# Recognition of a plant glycosyltransferase domain by a minibinder

The starting design was an 81-residue minibinder directed at a UDP-glycosyltransferase domain-containing protein from Carpinus fangiana. All structures and binding outcomes described here came from computational prediction, not from measurement.

Target sequence: MEKQGKRCLRVVLVPCPFQGHINPMLQLGSILHSNGFSITVVHVQYNSPDPSTHPVFSFIPLPDSSSDQSIIGGRSVDFLLELNAKCKARFPECLAQVMTQIGLHDRIACIIYDEFMYFSEETAKDLKLPSIILRTASASNFFCS

Starting binder: MSALAGREPVDVETEEELDALLEEAYRVIRGRNAVPVIRLEMEGGLEFILKARFPTEEDKEVIREILLPLLRRAQEARRRR

Predicted structure:
Amino acid sequence: MEKQGKRCLRVVLVPCPFQGHINPMLQLGSILHSNGFSITVVHVQYNSPDPSTHPVFSFIPLPDSSSDQSIIGGRSVDFLLELNAKCKARFPECLAQVMTQIGLHDRIACIIYDEFMYFSEETAKDLKLPSIILRTASASNFFCS
Amino acid sequence: MSALAGREPVDVETEEELDALLEEAYRVIRGRNAVPVIRLEMEGGLEFILKARFPTEEDKEVIREILLPLLRRAQEARRRR
Repeated sequence: MEKQGKRCLRVVLVPCPFQGHINPMLQLGSILHSNGFSITVVHVQYNSPDPSTHPVFSFIPLPDSSSDQSIIGGRSVDFLLELNAKCKARFPECLAQVMTQIGLHDRIACIIYDEFMYFSEETAKDLKLPSIILRTASASNFFCS
Repeated sequence: MSALAGREPVDVETEEELDALLEEAYRVIRGRNAVPVIRLEMEGGLEFILKARFPTEEDKEVIREILLPLLRRAQEARRRR
């Protein structure tokens, strides 16, 4: 009975807000969606993806993840460290929101996160979820040097 | 800072190669440096470089179900080139 509903697998995508990182992650999401997965994008509130570009995805902003001041501080290692620290505390709450929004047939099957959104891993481990780390060639960026 | 630092990606071209890498990674969890970083060359010059963590056999199957559609798209892109 319940095993017949496992086709409602949801993948959570966590894109990096850097230029050139968002679209490849969403393309990955589109491929998975066309193959029967449900897609939730959990994203920071800095340079957020436009939900209208993928109306069948669910988009959930991470609370307290906006940082207009961090743009002035540069696209440096310090910016990434600060962003990850802010997101680490709120990501579990965000995933709990995902779990309440999906029906009894859905479950989070995996978290796929951009290599620079590494705050995701501790929560994935705590929730006993598998994870995939993504780097795109167009997303190799000089901001991390 | 990068979660992928320190490993050169391996091109995966077939389902058999993917299955072998996932099975090897599952067996060598204790080895810590046996899990390859997988490269898939997509259309338009886009590359996906991926590393999966799957603590159970059931999770390995979930990861496989996720990676197969990506691999198939990479295979299609390869055939068009």

The binder's second strand ran alongside target residues S131 to A137, pairing with them through backbone hydrogen bonds. On that strand, F48 and L50 faced hydrophobic target side chains, while R53 formed a salt bridge with target E121. The binder's second helix laid I63, I66 and L70 across a nonpolar patch that included target L28, I31, L32, F37 and I132. Its N-terminal loop rested near target E115, I133 and R135.

Each candidate carried mutations in the binder and was compared with the baseline, the best design up to that point.

## 1. Candidate A3Y+F48W+E65R

A3Y+F48W+E65R was predicted to improve binding and became the baseline. On the strand, W48 kept the phenylalanine's contacts with target L28, L134 and T136 and extended to Q27 and I31. In the loop, Y3 added target E121 to the alanine's contact with I133. Position 65 remained peripheral. The larger aromatics plausibly covered more surface, although neither was tested alone.

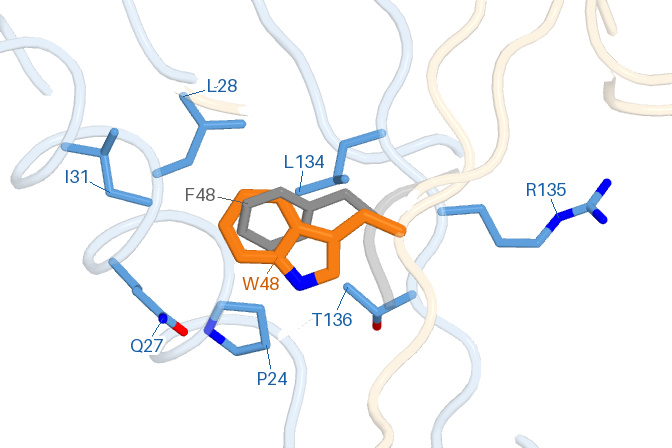
F48W is shown near target Q27, L28, I31 and L134, with the old side chain gray, the new one orange and target residues blue. Each close-up shows one of several predicted models, with close polar atoms joined by dashes; the text counts only contacts that most of the models share.

## 2. Candidate L50M+P55I+P69H

The triple mutation L50M+P55I+P69H in the binder weakened predicted binding to the target. M50 retained the leucine's partners, target I132 and L134, and H69 gained a hydrogen bond to target N35. However, I55 lost the proline's contact with target P130, and binder I66 left target V11. The new polar bond apparently did not repay the lost nonpolar contact.

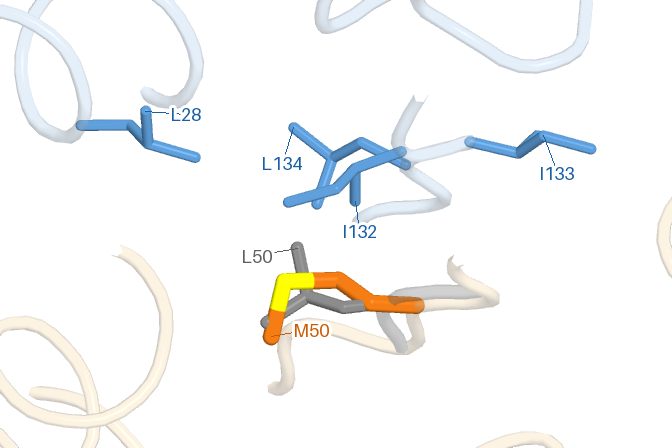
L50M is shown with target L28, I132, I133 and L134.

## 3. Candidate L4F+A5E+K51A

Scoring L4F+A5E+K51A suggested better binding to the target, and these mutations joined the baseline. F4 met the same target residues as the leucine (E115, I133 and R135), A51 preserved the pairing with target I133, and position 5 stayed clear of the interface. Elsewhere, binder Y3 gained a hydrogen bond to target E121 and binder L70 regained contact with target L32. The benefit may therefore have been indirect.

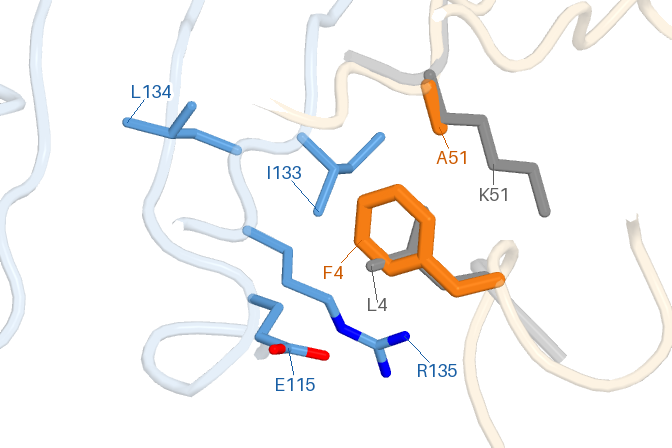
L4F and K51A are shown with target E115, I133, L134 and R135.

## 4. Candidate A51W+A52L+L70R

A51W+A52L+L70R was predicted to weaken binding greatly, and no reliable bound arrangement emerged. In the baseline, both alanines lay along the paired strand and L70 covered target L28, I31 and L32. Crowding of the strand or a charge on that hydrophobic patch could each have been responsible.

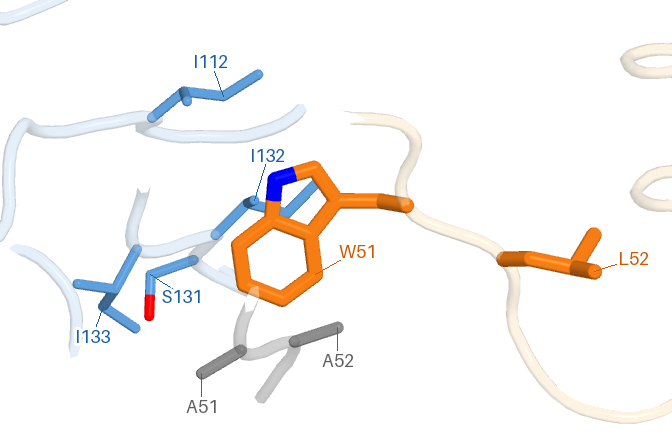
A51W and A52L are superposed on the baseline pose beside target I112, S131, I132 and I133.

## 5. Candidate A51F+D59Q+I66L

The strand and helix mutations A51F+D59Q+I66L lowered the binder's predicted affinity. F51 still paired with target I133 and Q59 gained a hydrogen bond to the backbone of target K128, while L66 lacked the isoleucine's contact with target V11. Binder Y3 lost its hydrogen bond to target E121, and binder R53 lost bonds to target L129 and S131. The bulky ring at 51 may have disturbed these neighbours.

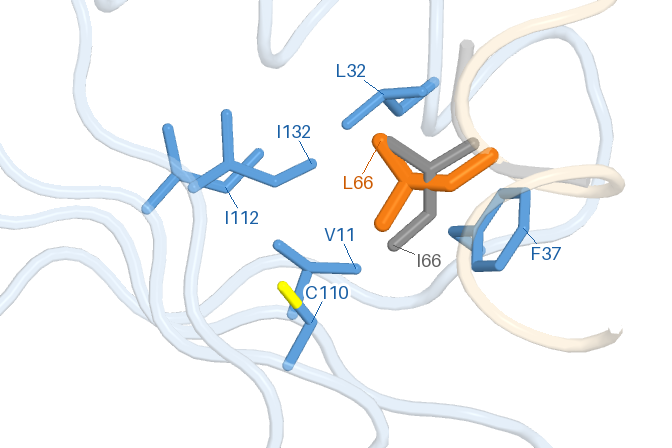
I66L is shown among target V11, L32, F37, C110 and I132.

## 6. Candidate Y3R+A51I+R53I

Scoring Y3R+A51I+R53I suggested much poorer binding to the target. R53 had bridged to target E121, lain against K125 and hydrogen-bonded to L129 and S131, whereas I53 kept only the backbone pairing with S131. I51 made the alanine's contacts. R3 formed its own salt bridge with target E121, which apparently could not replace the lost network.

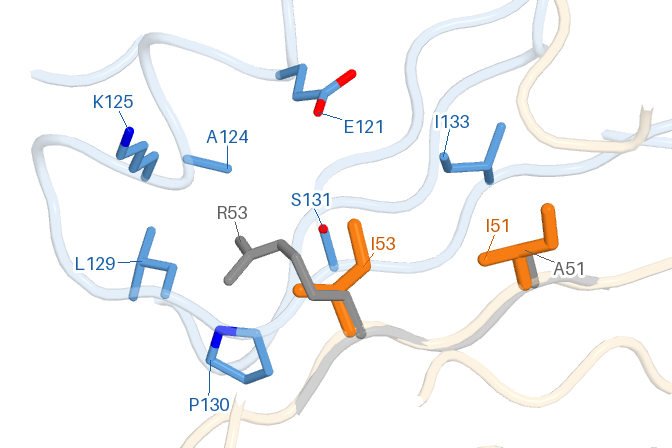
R53I and A51I are shown near target E121, K125, L129, S131 and I133.

## 7. Candidate E47G+R53L+E58K

E47G+R53L+E58K was predicted to weaken binding. L53 touched target I133 but could not reproduce the arginine's polar side-chain bonds. G47 lost the backbone pairing with target A137, and binder G45 lost its bond to target A139, suggesting that the flexible glycine frayed this end of the strand. Position 58 stayed away from the target.

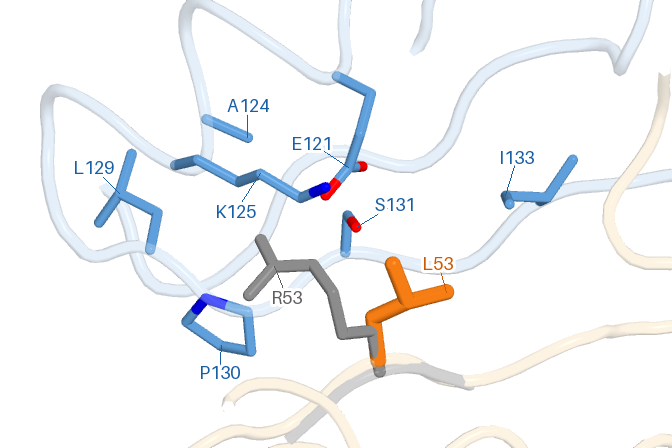
R53L is shown with target E121, K125, L129, S131 and I133.

## 8. Candidate F4M+A51V+I66V

The combination F4M+A51V+I66V in the binder left predicted binding about as it was, and the baseline was retained. M4 only grazed target R135, giving up the phenylalanine's broader contact, while binder Y3 shifted from target E121 and K125 to E115. V51 preserved the strand pairing. V66 lost target V11 but kept L32, F37, C110 and I132. The loop seemed adaptable, and contact with target V11 dispensable.

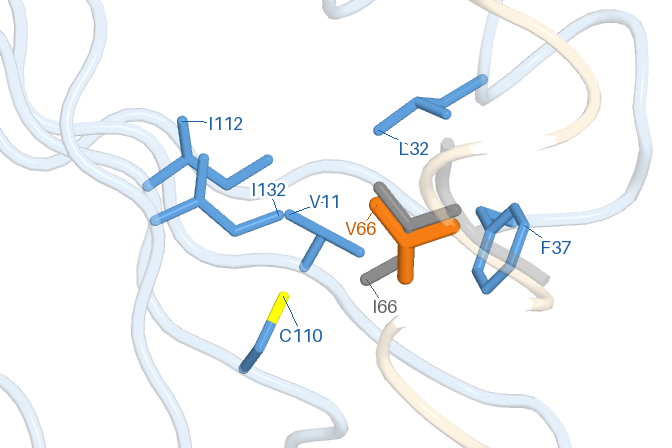
I66V is shown among target V11, L32, F37, C110 and I132.

## 9. Candidate F4W+L70Y+R73Q

Scoring F4W+L70Y+R73Q suggested poorer binding to the target. Y70 kept the leucine's partners and added a hydrogen bond to the backbone of target L28, while Q73 stayed against target I31. W4 lost target E115, and binder Y3 lost its hydrogen bonds to target E121 and K125. Since candidate 8 tolerated similar loop losses, poor fit on the helix was a possible cause.

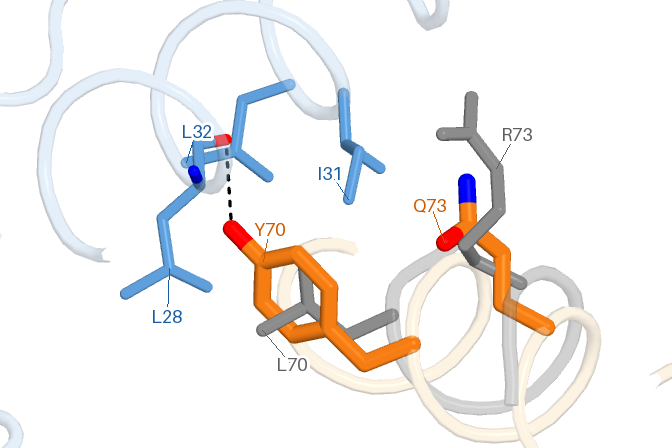
L70Y and R73Q are shown with target L28, I31 and L32.

## 10. Candidate Y3F+E41A+L70P

Y3F+E41A+L70P was predicted to weaken binding sharply. Lacking the hydroxyl, F3 could not bond to target E121 or K125, and A41 lost a marginal contact with target A139. P70 kept target L28 but lost I31 and L32. Proline also lacks the amide hydrogen that a helix uses, so local distortion may have compounded the loss.

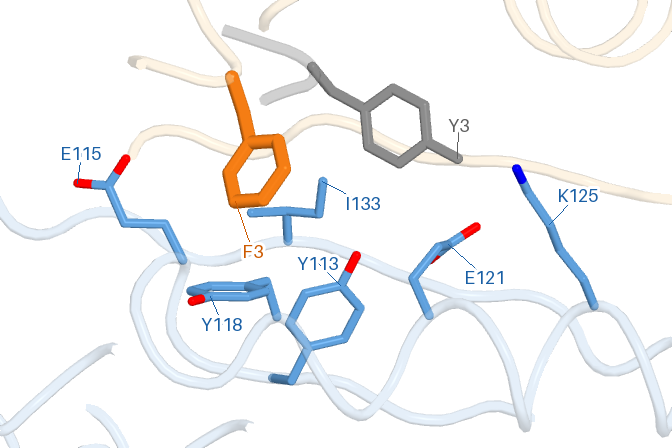
Y3F is shown near target E115, E121, K125 and I133.

## 11. Candidate E47M+D59I+P69S

The set E47M+D59I+P69S in the binder greatly weakened predicted binding to the target. M47 kept the backbone bond to target A137 and added side-chain contact with it. I59 and S69 still touched target P130 and N35, respectively, while binder I66 left target V11. These modest changes did not explain so large a decline.

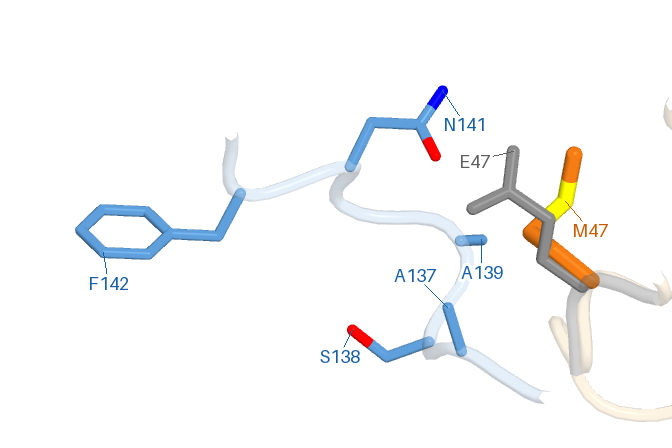
E47M is shown beside target A137, S138, A139, N141 and F142.

## 12. Candidate A52W+D59V+I66Y

Scoring A52W+D59V+I66Y suggested far poorer binding, and the complex could not be modelled with confidence. In the baseline, A52 lay close to target S131 and I132, D59 rested on target P130, and I66 occupied a hydrophobic hollow. Large rings at 52 and 66 may have lacked room.

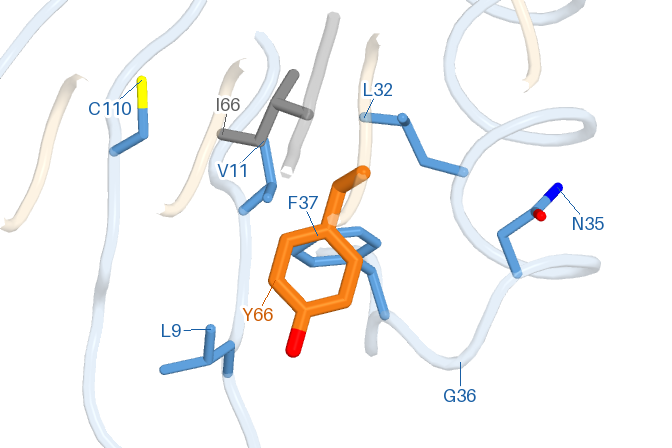
I66Y is superposed on the baseline pose among target L9, V11, L32, F37 and C110.

## 13. Candidate F4L+W48Y+R53N

F4L+W48Y+R53N was predicted to weaken binding severely. L4 retained the phenylalanine's contacts. Y48 hydrogen-bonded to the backbone of target P24 and L28 but gave up the tryptophan's contacts with Q27 and I31. N53 bonded to target E121 yet lost the salt bridge and the reach to K125 and L129, probably because asparagine is short and neutral.

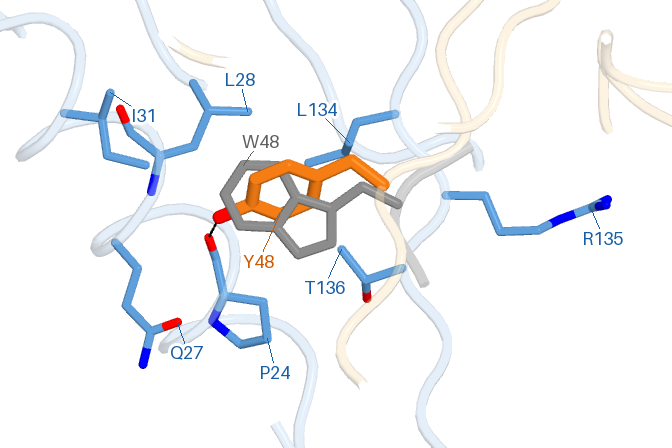
W48Y is shown with target P24, Q27, L28, I31 and L134.

## 14. Candidate F4L+W48Y+R53E

The related set F4L+W48Y+R53E in the binder weakened predicted binding to the target. Y48 behaved as before, L4 lost target E115, and E53 kept only its backbone pairing with target S131. Only position 53 differed from candidate 13, yet the decline was smaller despite a negative charge near target E121. The contacts did not account for that difference.

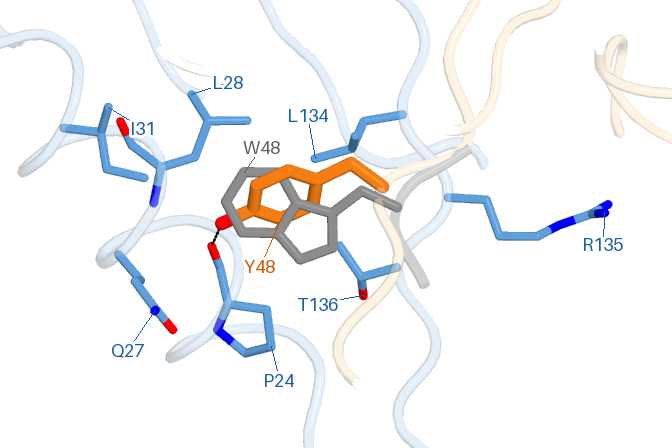
W48Y is shown near target P24, L28, L134 and T136.

## 15. Candidate I49S+L70F+R73I

Scoring I49S+L70F+R73I suggested much poorer binding to the target. S49 kept the backbone pairing with target R135 but lost the isoleucine's side-chain contact, and serine generally favors strands less. F70 and I73 retained their predecessors' partners, while binder W48 moved from target I31 toward P24, perhaps displaced by the new ring.

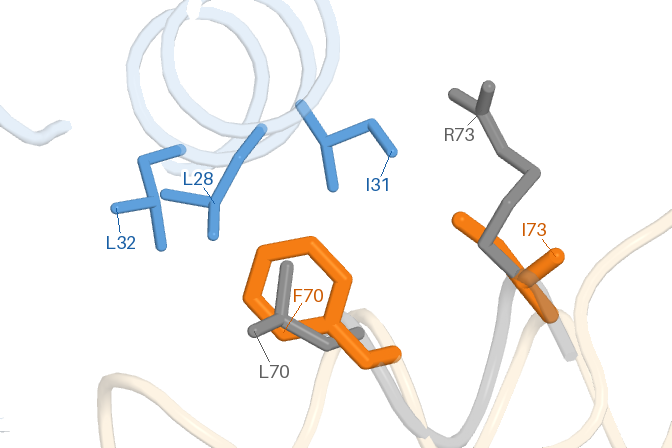
L70F and R73I are shown with target L28, I31 and L32.

## 16. Candidate E47D+I66L+P69I

E47D+I66L+P69I was predicted to weaken binding. D47 kept the pairing with target A137, and L66 again missed target V11. I69 reached beyond target N35 to L32 and F37, while binder L70 lost target L32. Alongside candidates 5 and 8, this hinted that position 66 suited a β-branched side chain.

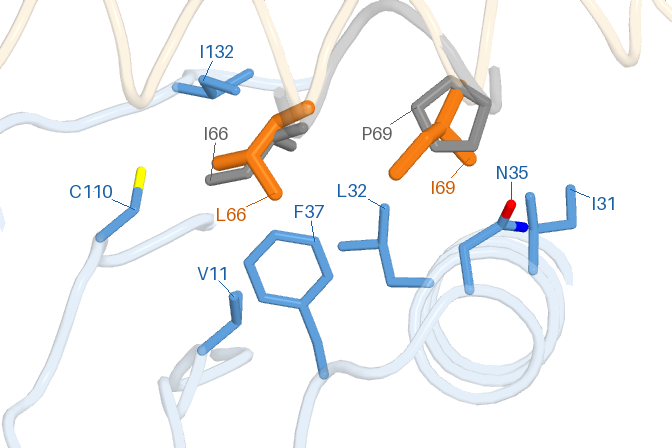
I66L and P69I are shown near target V11, L32, N35 and F37.

## 17. Candidate V28E+L46V+V62I

The mutations V28E+L46V+V62I in the binder left predicted binding essentially unchanged, and none was carried forward. Binder position 28, on the first helix, lay outside the interface, and I62 met target A109 as valine had. V46 lost target P24, but binder W48 picked up that contact, possibly compensating.

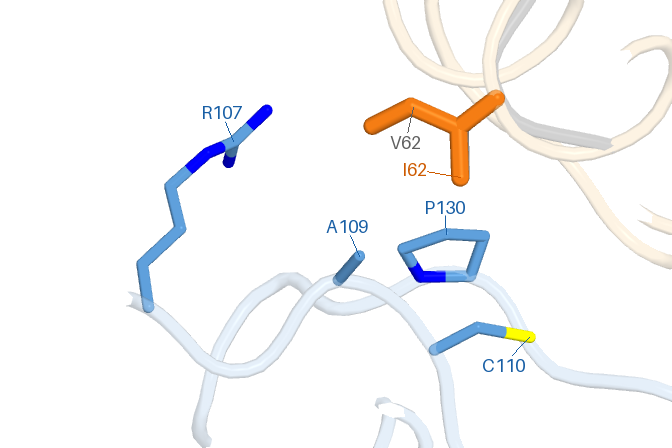
V62I is shown with target R107, A109, C110 and P130.

## The resulting design

The best design was candidate 3, which differed from the start by A3Y+L4F+A5E+F48W+K51A+E65R. It was predicted to bind better than the starting design, with a confidently modelled interface.

Final binder: MSYFEGREPVDVETEEELDALLEEAYRVIRGRNAVPVIRLEMEGGLEWILAARFPTEEDKEVIRRILLPLLRRAQEARRRR

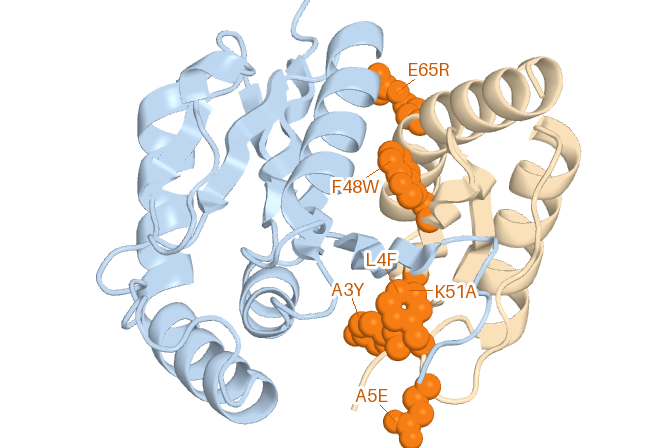
The final complex is shown with the target pale blue, the binder pale orange and the side chains that differ from the start as orange spheres.

## What the target favors

Because mutations came in groups, individual preferences remain inferences. The predictions favored an intact binder strand paired with target S131 to A139, carrying tryptophan at 48, hydrophobic side chains at 49 and 50, and small residues at 51 and 52. They favored arginine at 53, whose length and charge suited target E121 and the nearby backbone; every candidate that replaced it fared worse.

On the binder's helix, the predictions favored isoleucine or valine at 66 and leucine at 70 against the target's nonpolar patch, with proline retained at 69. Tyrosine at 3 and phenylalanine at 4 served the loop well, although that region tolerated some rearrangement.

The predictions disfavored bulky residues at 51 and 52, glycine or serine substitutions in the paired strand, tyrosine at 48 or 66, and charge, proline or aromatic rings at 70. An added hydrogen bond did not rescue candidates that gave up established hydrophobic contacts or the network around binder R53.